Designing a helical minibinder for a nucleotidyltransferase domain

How can a small helical protein cover exposed aromatic rings while also accommodating the acidic and basic side chains around them? Nonpolar surfaces tend to benefit from leaving water, whereas charged groups pay for burial unless they find a partner. Both occur at this site on the target, a polymerase beta nucleotidyltransferase domain-containing protein from the Patescibacteria group.

Target sequence: MTDINQIVKNLKKYKPEKIILFGSHAWGKPNASSDVDILVVKKSKLSRRIRTAQAEKFLGALPYPVDVFVYTPGEIERRKELGDFFINLILKKGQVIYERR

Starting binder, 69 residues: PSREELERRLEAVERAFDAVHNAYKALLKAQRDSDSREVVRELARLMKIALAMMQSLMKMIEDLERQLQ

Co-folded model of the target and the binder:
């Protein structure tokens, strides 16, 4: 069973700006094999690969699969300017589950 | 087409959207993990195709939803 509060509790330690739930758990019909899709907005100068590894380390072992994608605020703004459907859909239909003040 | 047929079409297009969305996520992860500039560039090309597919499928979903109102 998916526990959004545990995801937020674990990822807050990474100190992100925002966490957004997207995909089937936010706007679709999830099934037992559906990943929990999480977009994390984090200020960082590190590569996407390293940011993802960091976020996964904080998430730890959970009893359900979580897919995490880590973008910087600048990357989000750039994708919005380009009309990126993936990012725009997440921002429009995703559920913000955490946002730093 | 009957309401029942429209609902079946909507379900089929929704499954197609989900499949392309899953494919896009897989491409994104593969691009993140690749050390090859050539592979990263080819994955970027495929990702653009998947984005266009998702956009078209979402328009189909919206049209079918309007017909079912």
């Amino acid at each position: 069973m998916t526990d959004i509060n545990q995801i937020v509790k674990n990822l807050k330690k990474y100190k992100p700006e925002k966490i957004i739930l997207f995909g089937s758990h936010a706007w679709g019909k999830p099934n037992a094999s559906s990943d929990v899709d999480i977009l994390v907005v984090k200020k960082s100068k590190l590569s996407r690969r390293i940011r993802t590894a960091q976020a996964e380390k904080f998430l730890g072992a959970l009893p359900y699969p979580v897919d995490v994608f880590v973008y910087t605020p600048g990357e989000i703004e750039r994708r919005k300017e380009l009309g990126d459907f993936f990012i725009n859909l997440i921002l429009k239909k995703g559920q913000v589950i955490y946002e730093r003040r | 087409p009957s309401r029942e047929e429209l609902e079946r079409r909507l379900e089929a297009v929704e499954r197609a959207f989900d499949a392309v969305h899953n494919a896009y996520k897989a491409l994104l992860k593969a691009q993140r993990d690749s050390d090859s500039r050539e592979v990263v560039r080819e994955l970027a090309r495929l990702m653009k195709i998947a984005l266009a597919m998702m956009q078209s499928l979402m328009k189909m979903i919206e049209d079918l939803e309007r017909q079912l109102q």

Every structure and binding outcome here is computed, not measured. The starting binder lays its first helix across target F22, F69 and F86, with lysines reaching target D37 and D67. The end of that helix and the following loop meet target R48, R49 and T52, while the second helix covers target F85, F86 and L89. Each candidate carries substitutions in the binder and is compared with the current lead, the best design up to that point.

Q: How should the M58Y candidate be ranked against the starting binder?

A: Far above it in predicted binding. Methionine at this position on the second helix rests against target F85 and L89, and tyrosine keeps the same partners. Its broad, rigid ring probably covers this nonpolar patch better than a flexible chain does. M58Y is carried forward in the current lead.

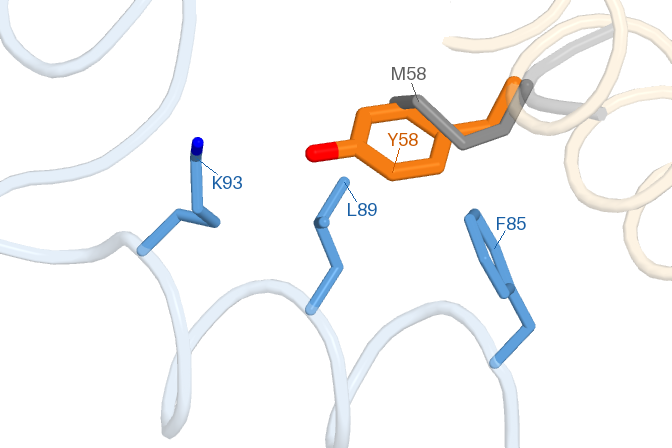
M58Y beside target F85, L89 and K93, with the old side chain in gray, the new one in orange and target residues in blue. These views use one predicted model apiece and draw its polar contacts as dashes; the text counts only contacts that most of the models share.

Q: What would you expect if Y24L were applied to the current lead?

A: Expect much weaker binding. Binder position 24, on the first helix, meets target F86 with either side chain, so the contacts alone do not explain the drop. Leucine may give up the tyrosine's ring surface without offering a better fit. The current lead keeps Y24.

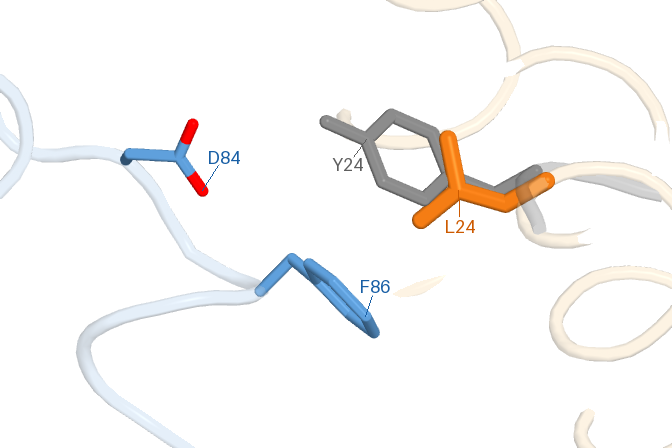
Y24L near target D84 and F86.

Q: Should I expect Y24I with M47Y to leave binding intact, or change it?

A: Change it for the better, according to the prediction. Isoleucine maintains the contact with target F86. On the second helix, M47 has no consistent partner, whereas Y47 lies against target D84 and hydrogen bonds to it, a natural pairing of hydroxyl and carboxylate. Binder L51 also reaches target D84 and binder M54 reaches target F86, while binder F17 leaves target F85. The helices may be settling differently, although this candidate cannot divide the credit. Both substitutions join M58Y in the current lead.

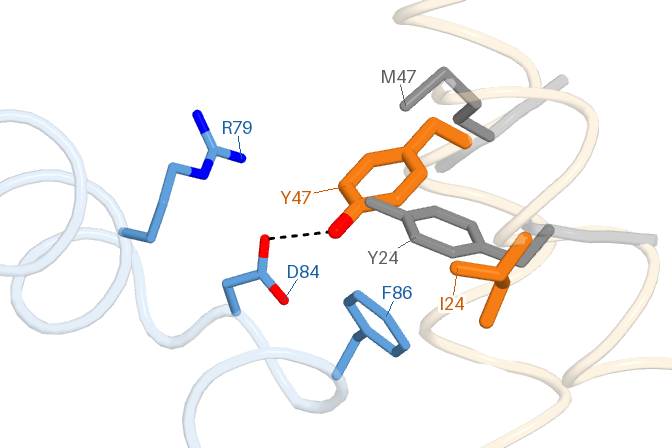
Y24I and M47Y with target R79, D84 and F86.

Q: Would you expect L51K to loosen the binder's hold?

A: Yes, the modelled hold loosens. L51, on the second helix, sits against target D84 and F86. Lysine keeps those neighbors and forms a salt bridge with the aspartate, but brings its positive charge close to target R79. Repulsion and the cost of partly burying a charge may outweigh both that bridge and a new one between binder K25 and target D35. L51 stays.

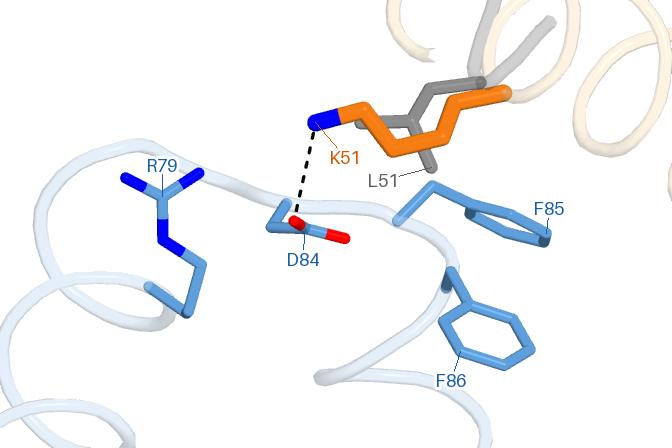
L51K among target R79, D84, F85 and F86.

Q: Does the candidate with H21T and L28I bind less or more avidly than the current lead?

A: About equally avidly, by prediction. Both positions lie on the first helix. H21 contacts target F22 and F86, while the smaller threonine only grazes the latter. Isoleucine at 28 preserves leucine's contacts with target F69 and F86. The histidine's contacts may therefore be dispensable, though the substitutions could be offsetting each other. Neither is kept.

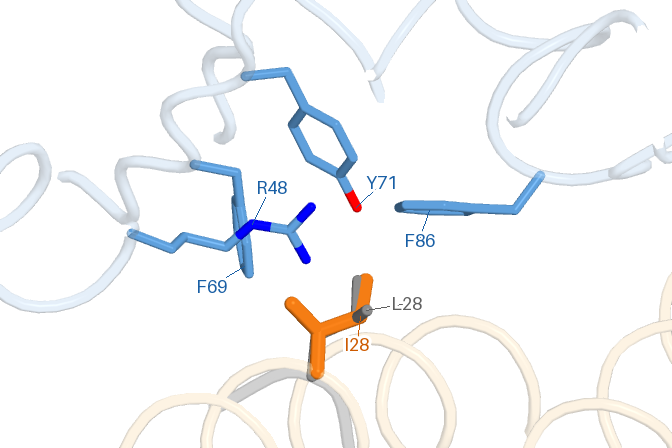
L28I with target R48, F69, Y71 and F86.

Q: How should the candidate with F17I and L28Y be ranked against the current lead?

A: Far below it in computed binding. In the current lead, F17 on the first helix only brushes target W27 and L89, while L28 nestles against target F69 and F86. The candidate cannot be placed reliably on the target, so its contacts are unknown. Tyrosine may be too bulky at 28, but F17I could also contribute. Both are dropped.

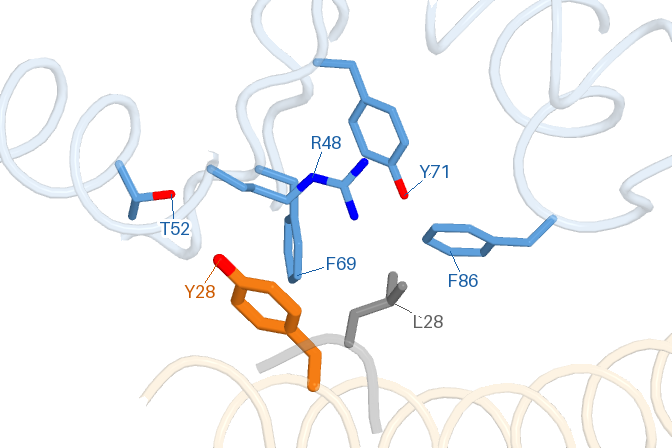
L28Y laid onto the earlier design's pose, near target F69, Y71 and F86.

Q: What would you expect if I24Y restored the original tyrosine?

A: Expect much weaker binding. Either residue touches target F86. With tyrosine, binder F17 regains target F85, but binder R32 loses target R48, and the backbone hydrogen bonds linking binder R32 and D33 to target R49 disappear. The larger ring may shift how the whole helix sits. This reversal isolates position 24 and shows that, with Y47 present, the prediction favors isoleucine, which stays.

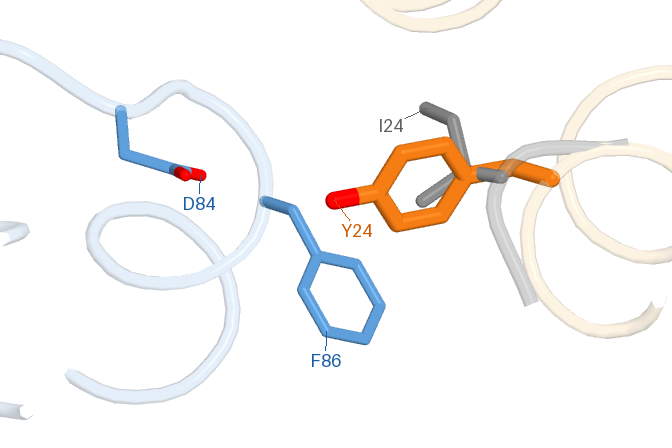
I24Y beside target D84 and F86.

Q: Should I expect R32Q with Y47M to leave binding intact, or change it?

A: Expect a large change for the worse. R32, near the end of the first helix, lies along target R48, R49 and T52, which glutamine only skims. Methionine at 47 gives up the hydrogen bond and packing with target D84, and binder L51 loses that aspartate too. Separate regions of the interface are disturbed together, so neither substitution can take all the blame. The current lead is unchanged.

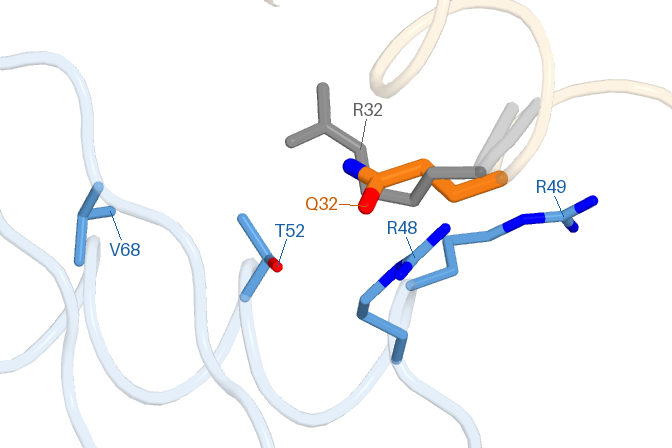
R32Q with target R48, R49, T52 and V68.

Q: Would you expect R32D to loosen the binder's hold?

A: No, the predicted hold is about the same. Aspartate still touches target R48 and R49 and gains a salt bridge to the former, but loses arginine's contact with target T52 and its backbone hydrogen bond to target R49. A charge better suited to this basic patch plausibly makes up for the shorter reach. R32 is retained.

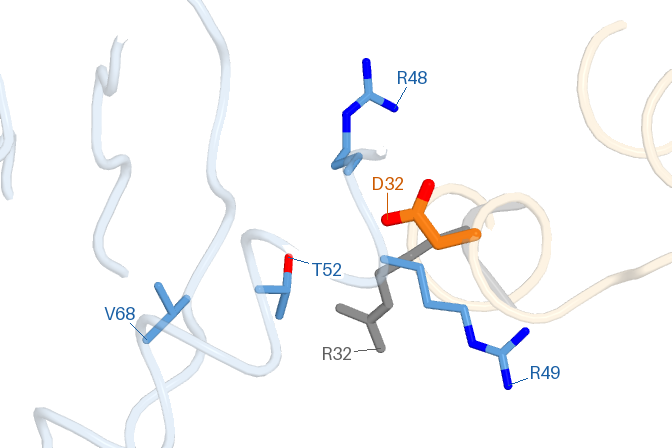
R32D near target R48, R49, T52 and V68.

Q: Does the candidate with D35Y and Y47N bind less or more avidly than the current lead?

A: Much less avidly, in the prediction. In the binder's loop, tyrosine at 35 rests against target R49 but cannot replace aspartate's salt bridge. Asparagine at 47, polar but shorter than tyrosine, no longer holds target D84. Binder D33 also loses its backbone hydrogen bond to target R49, and binder L51 and M54 part from target D84 and F86, respectively. Removing Y47 again accompanies a large drop, which suggests that it matters without isolating it. Neither substitution is kept.

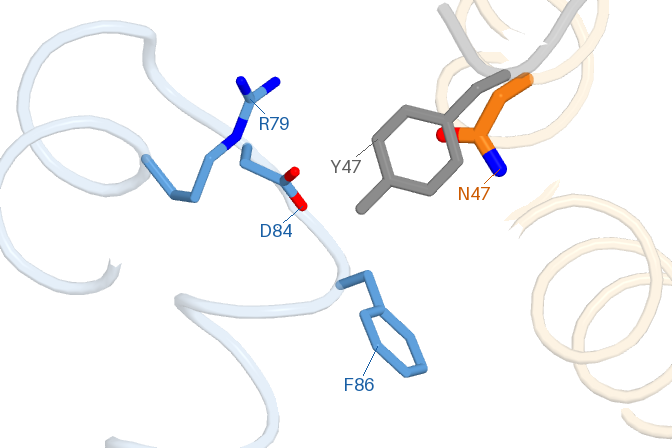
Y47N with target R79, D84 and F86.

Q: How should the H21Y candidate be ranked against the current lead?

A: Roughly level in predicted binding. Tyrosine keeps histidine's contacts with target F22 and F86, reaches target G23 and hydrogen bonds to target D37. An added hydrogen bond need not help, since it may simply replace one made with water. H21 stays.

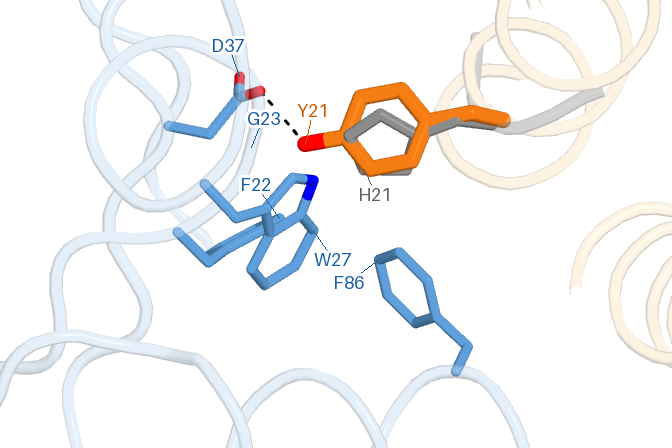
H21Y among target F22, G23, W27, D37 and F86.

Q: What would you expect if D33N were applied to the current lead?

A: Expect roughly unchanged binding. D33, at the end of the first helix, has a backbone hydrogen bond with target R49, whereas asparagine makes only glancing contact there. Neither that bond nor the negative charge appears essential. The substitution is not carried forward.

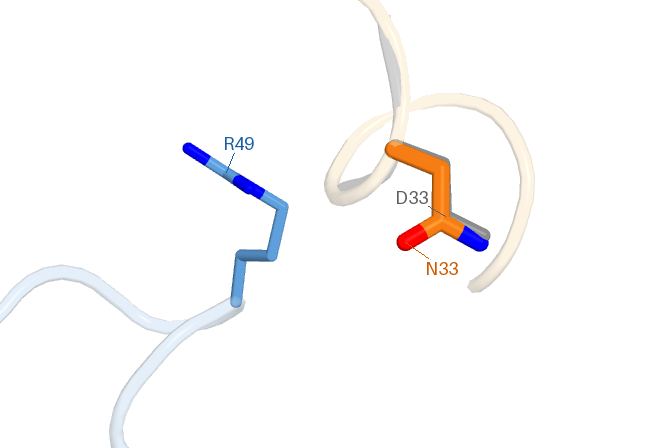
D33N beside target R49.

Q: Should I expect I24M to leave binding intact, or change it?

A: Change it, and the computed change is much for the worse. Methionine still meets target F86, and binder L51 even gains contact with target F85, so the contacts offer no clear cause. Isoleucine is compact and branches next to the backbone, and that shape may fit here in a way that a longer, flexible chain does not. I24 remains.

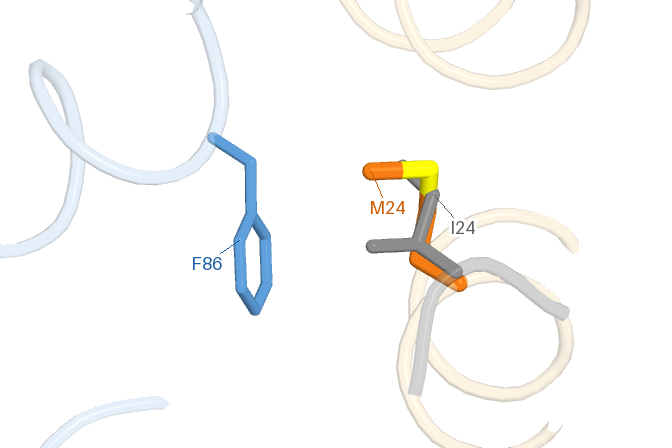
I24M next to target F86.

Q: Would you expect D33P to loosen the binder's hold?

A: Yes, it is predicted to loosen. Proline loses the backbone hydrogen bond and hardly reaches target R49. Neighboring binder R32 loses target R48 and T52, along with its own backbone bond to target R49, and ends up near that arginine's like charge. Since asparagine is tolerated at 33, the likely cause is proline's constrained backbone distorting the helix end. D33 is retained.

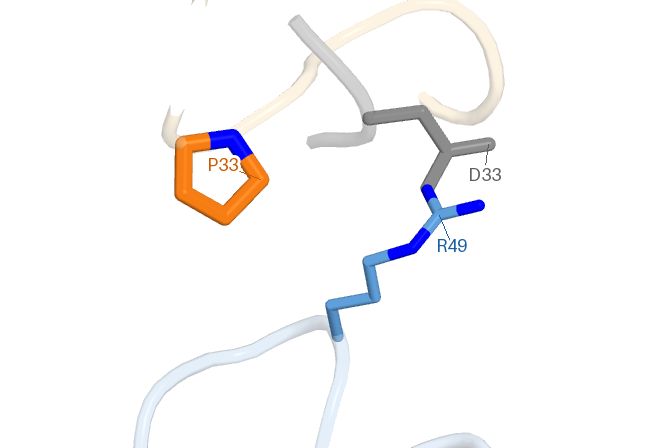
D33P near target R49, with the old binder laid onto the new pose.

Q: Does the I24V candidate bind less or more avidly than the current lead?

A: About equally avidly, as modelled. Valine maintains contact with target F86, a ring that binder K25 now touches and binder M54 leaves. Like isoleucine, valine branches at its beta carbon, while leucine, methionine and tyrosine do not. This supports the inference that position 24 needs a particular compact shape as well as nonpolar character. The current lead keeps I24.

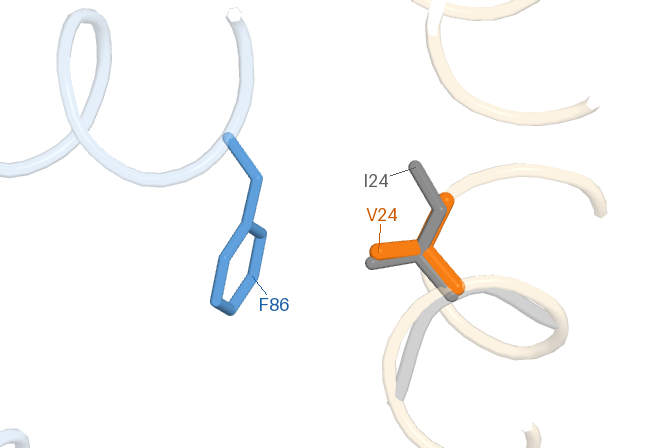
I24V beside target F86.

Q: How should the candidate with R32E and D33N be ranked against the current lead?

A: About level in computed binding. Glutamate stays against target R48 and hydrogen bonds to target T52, but gives up arginine's contacts with target R49. Asparagine at 33 trades its predecessor's backbone bond to target R49 for a faint touch, while binder K29 gains a hydrogen bond to the backbone of target V68. This polar edge seems to accept several arrangements. Neither substitution is adopted.

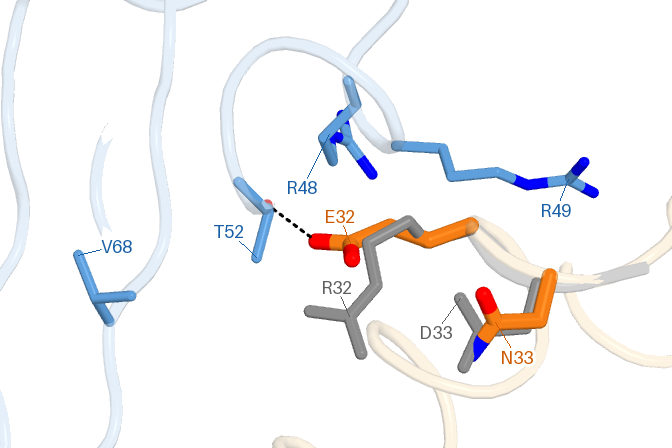
R32E and D33N with target R48, R49, T52 and V68.

Q: What would you expect if L28W and Y58E were applied together?

A: Expect far weaker binding. No dependable bound structure emerges, so any explanation rests on the old contacts. Tryptophan may crowd the space L28 occupies against target F69 and F86, while glutamate puts a charge where Y58 covers nonpolar target F85 and L89. Either or both could be responsible, and both are discarded.

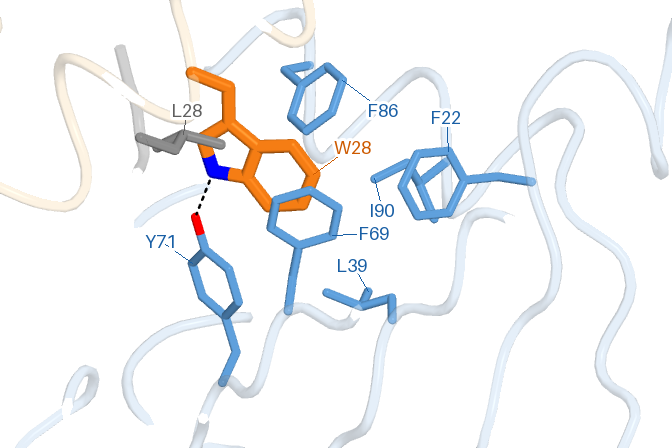
L28W with target F22, L39, F69, Y71, F86 and I90.

Q: Should I expect D35Q to leave binding intact, or change it?

A: Expect it to remain essentially intact. Glutamine in the loop loses aspartate's salt bridge to target R49 and finds no lasting partner. The backbone hydrogen bonds from binder R32 and D33 to that arginine also go. These interactions may be worth little because water can readily replace them. D35 stays.

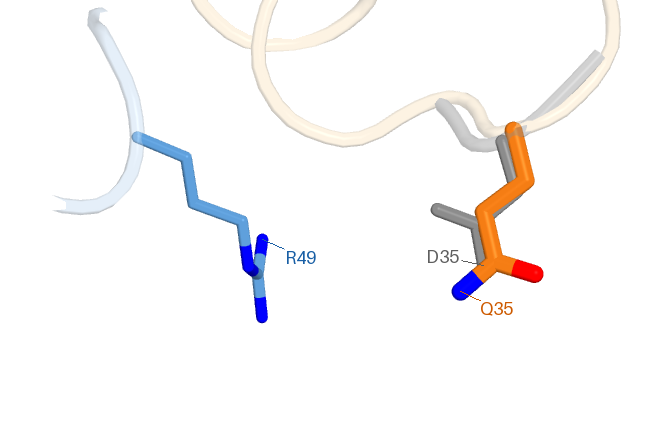
D35Q near target R49.

The best design overall carries Y24I, M47Y and M58Y. It is predicted to bind far better than the starting binder, and its interface is modelled with confidence.

Final sequence: PSREELERRLEAVERAFDAVHNAIKALLKAQRDSDSREVVRELARLYKIALAMMQSLYKMIEDLERQLQ

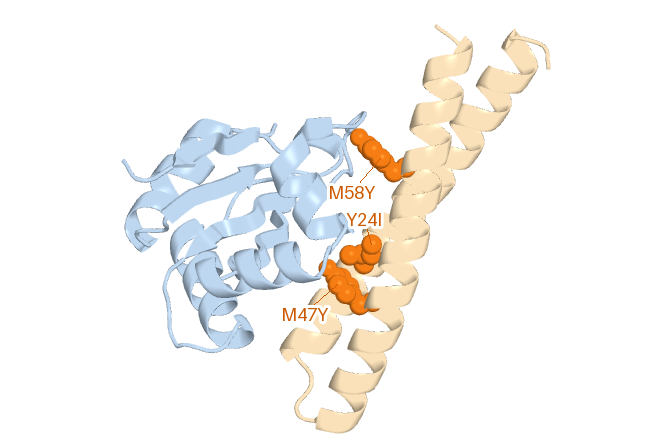
The whole final complex, with the target in pale blue, the binder in pale orange and side chains that differ from the start as orange spheres.

For this target, the predictions favor a closely fitted nonpolar surface over target F69, F85, F86 and L89. The clearest preferences in the binder are tyrosine over methionine at 58 and a compact, beta-branched isoleucine or valine at 24. Binder L28, L51 and M54 complete that surface. Tyrosine at 47, reaching target D84, also appears favorable, although it is only ever changed alongside another position. Binder K25 and K29 pair with the acidic patch of target D37 and D67, but their importance is untested.

The predictions allow more freedom around the edge, where the binder accepts tyrosine at 21, an acidic residue at 32, asparagine at 33 or glutamine at 35 without clear gain. They disfavor leucine, methionine or tyrosine at 24, lysine at 51 near target R79, and proline at 33. On the less certain evidence of paired substitutions, they also argue against large aromatic rings at 28 and a negative charge at 58.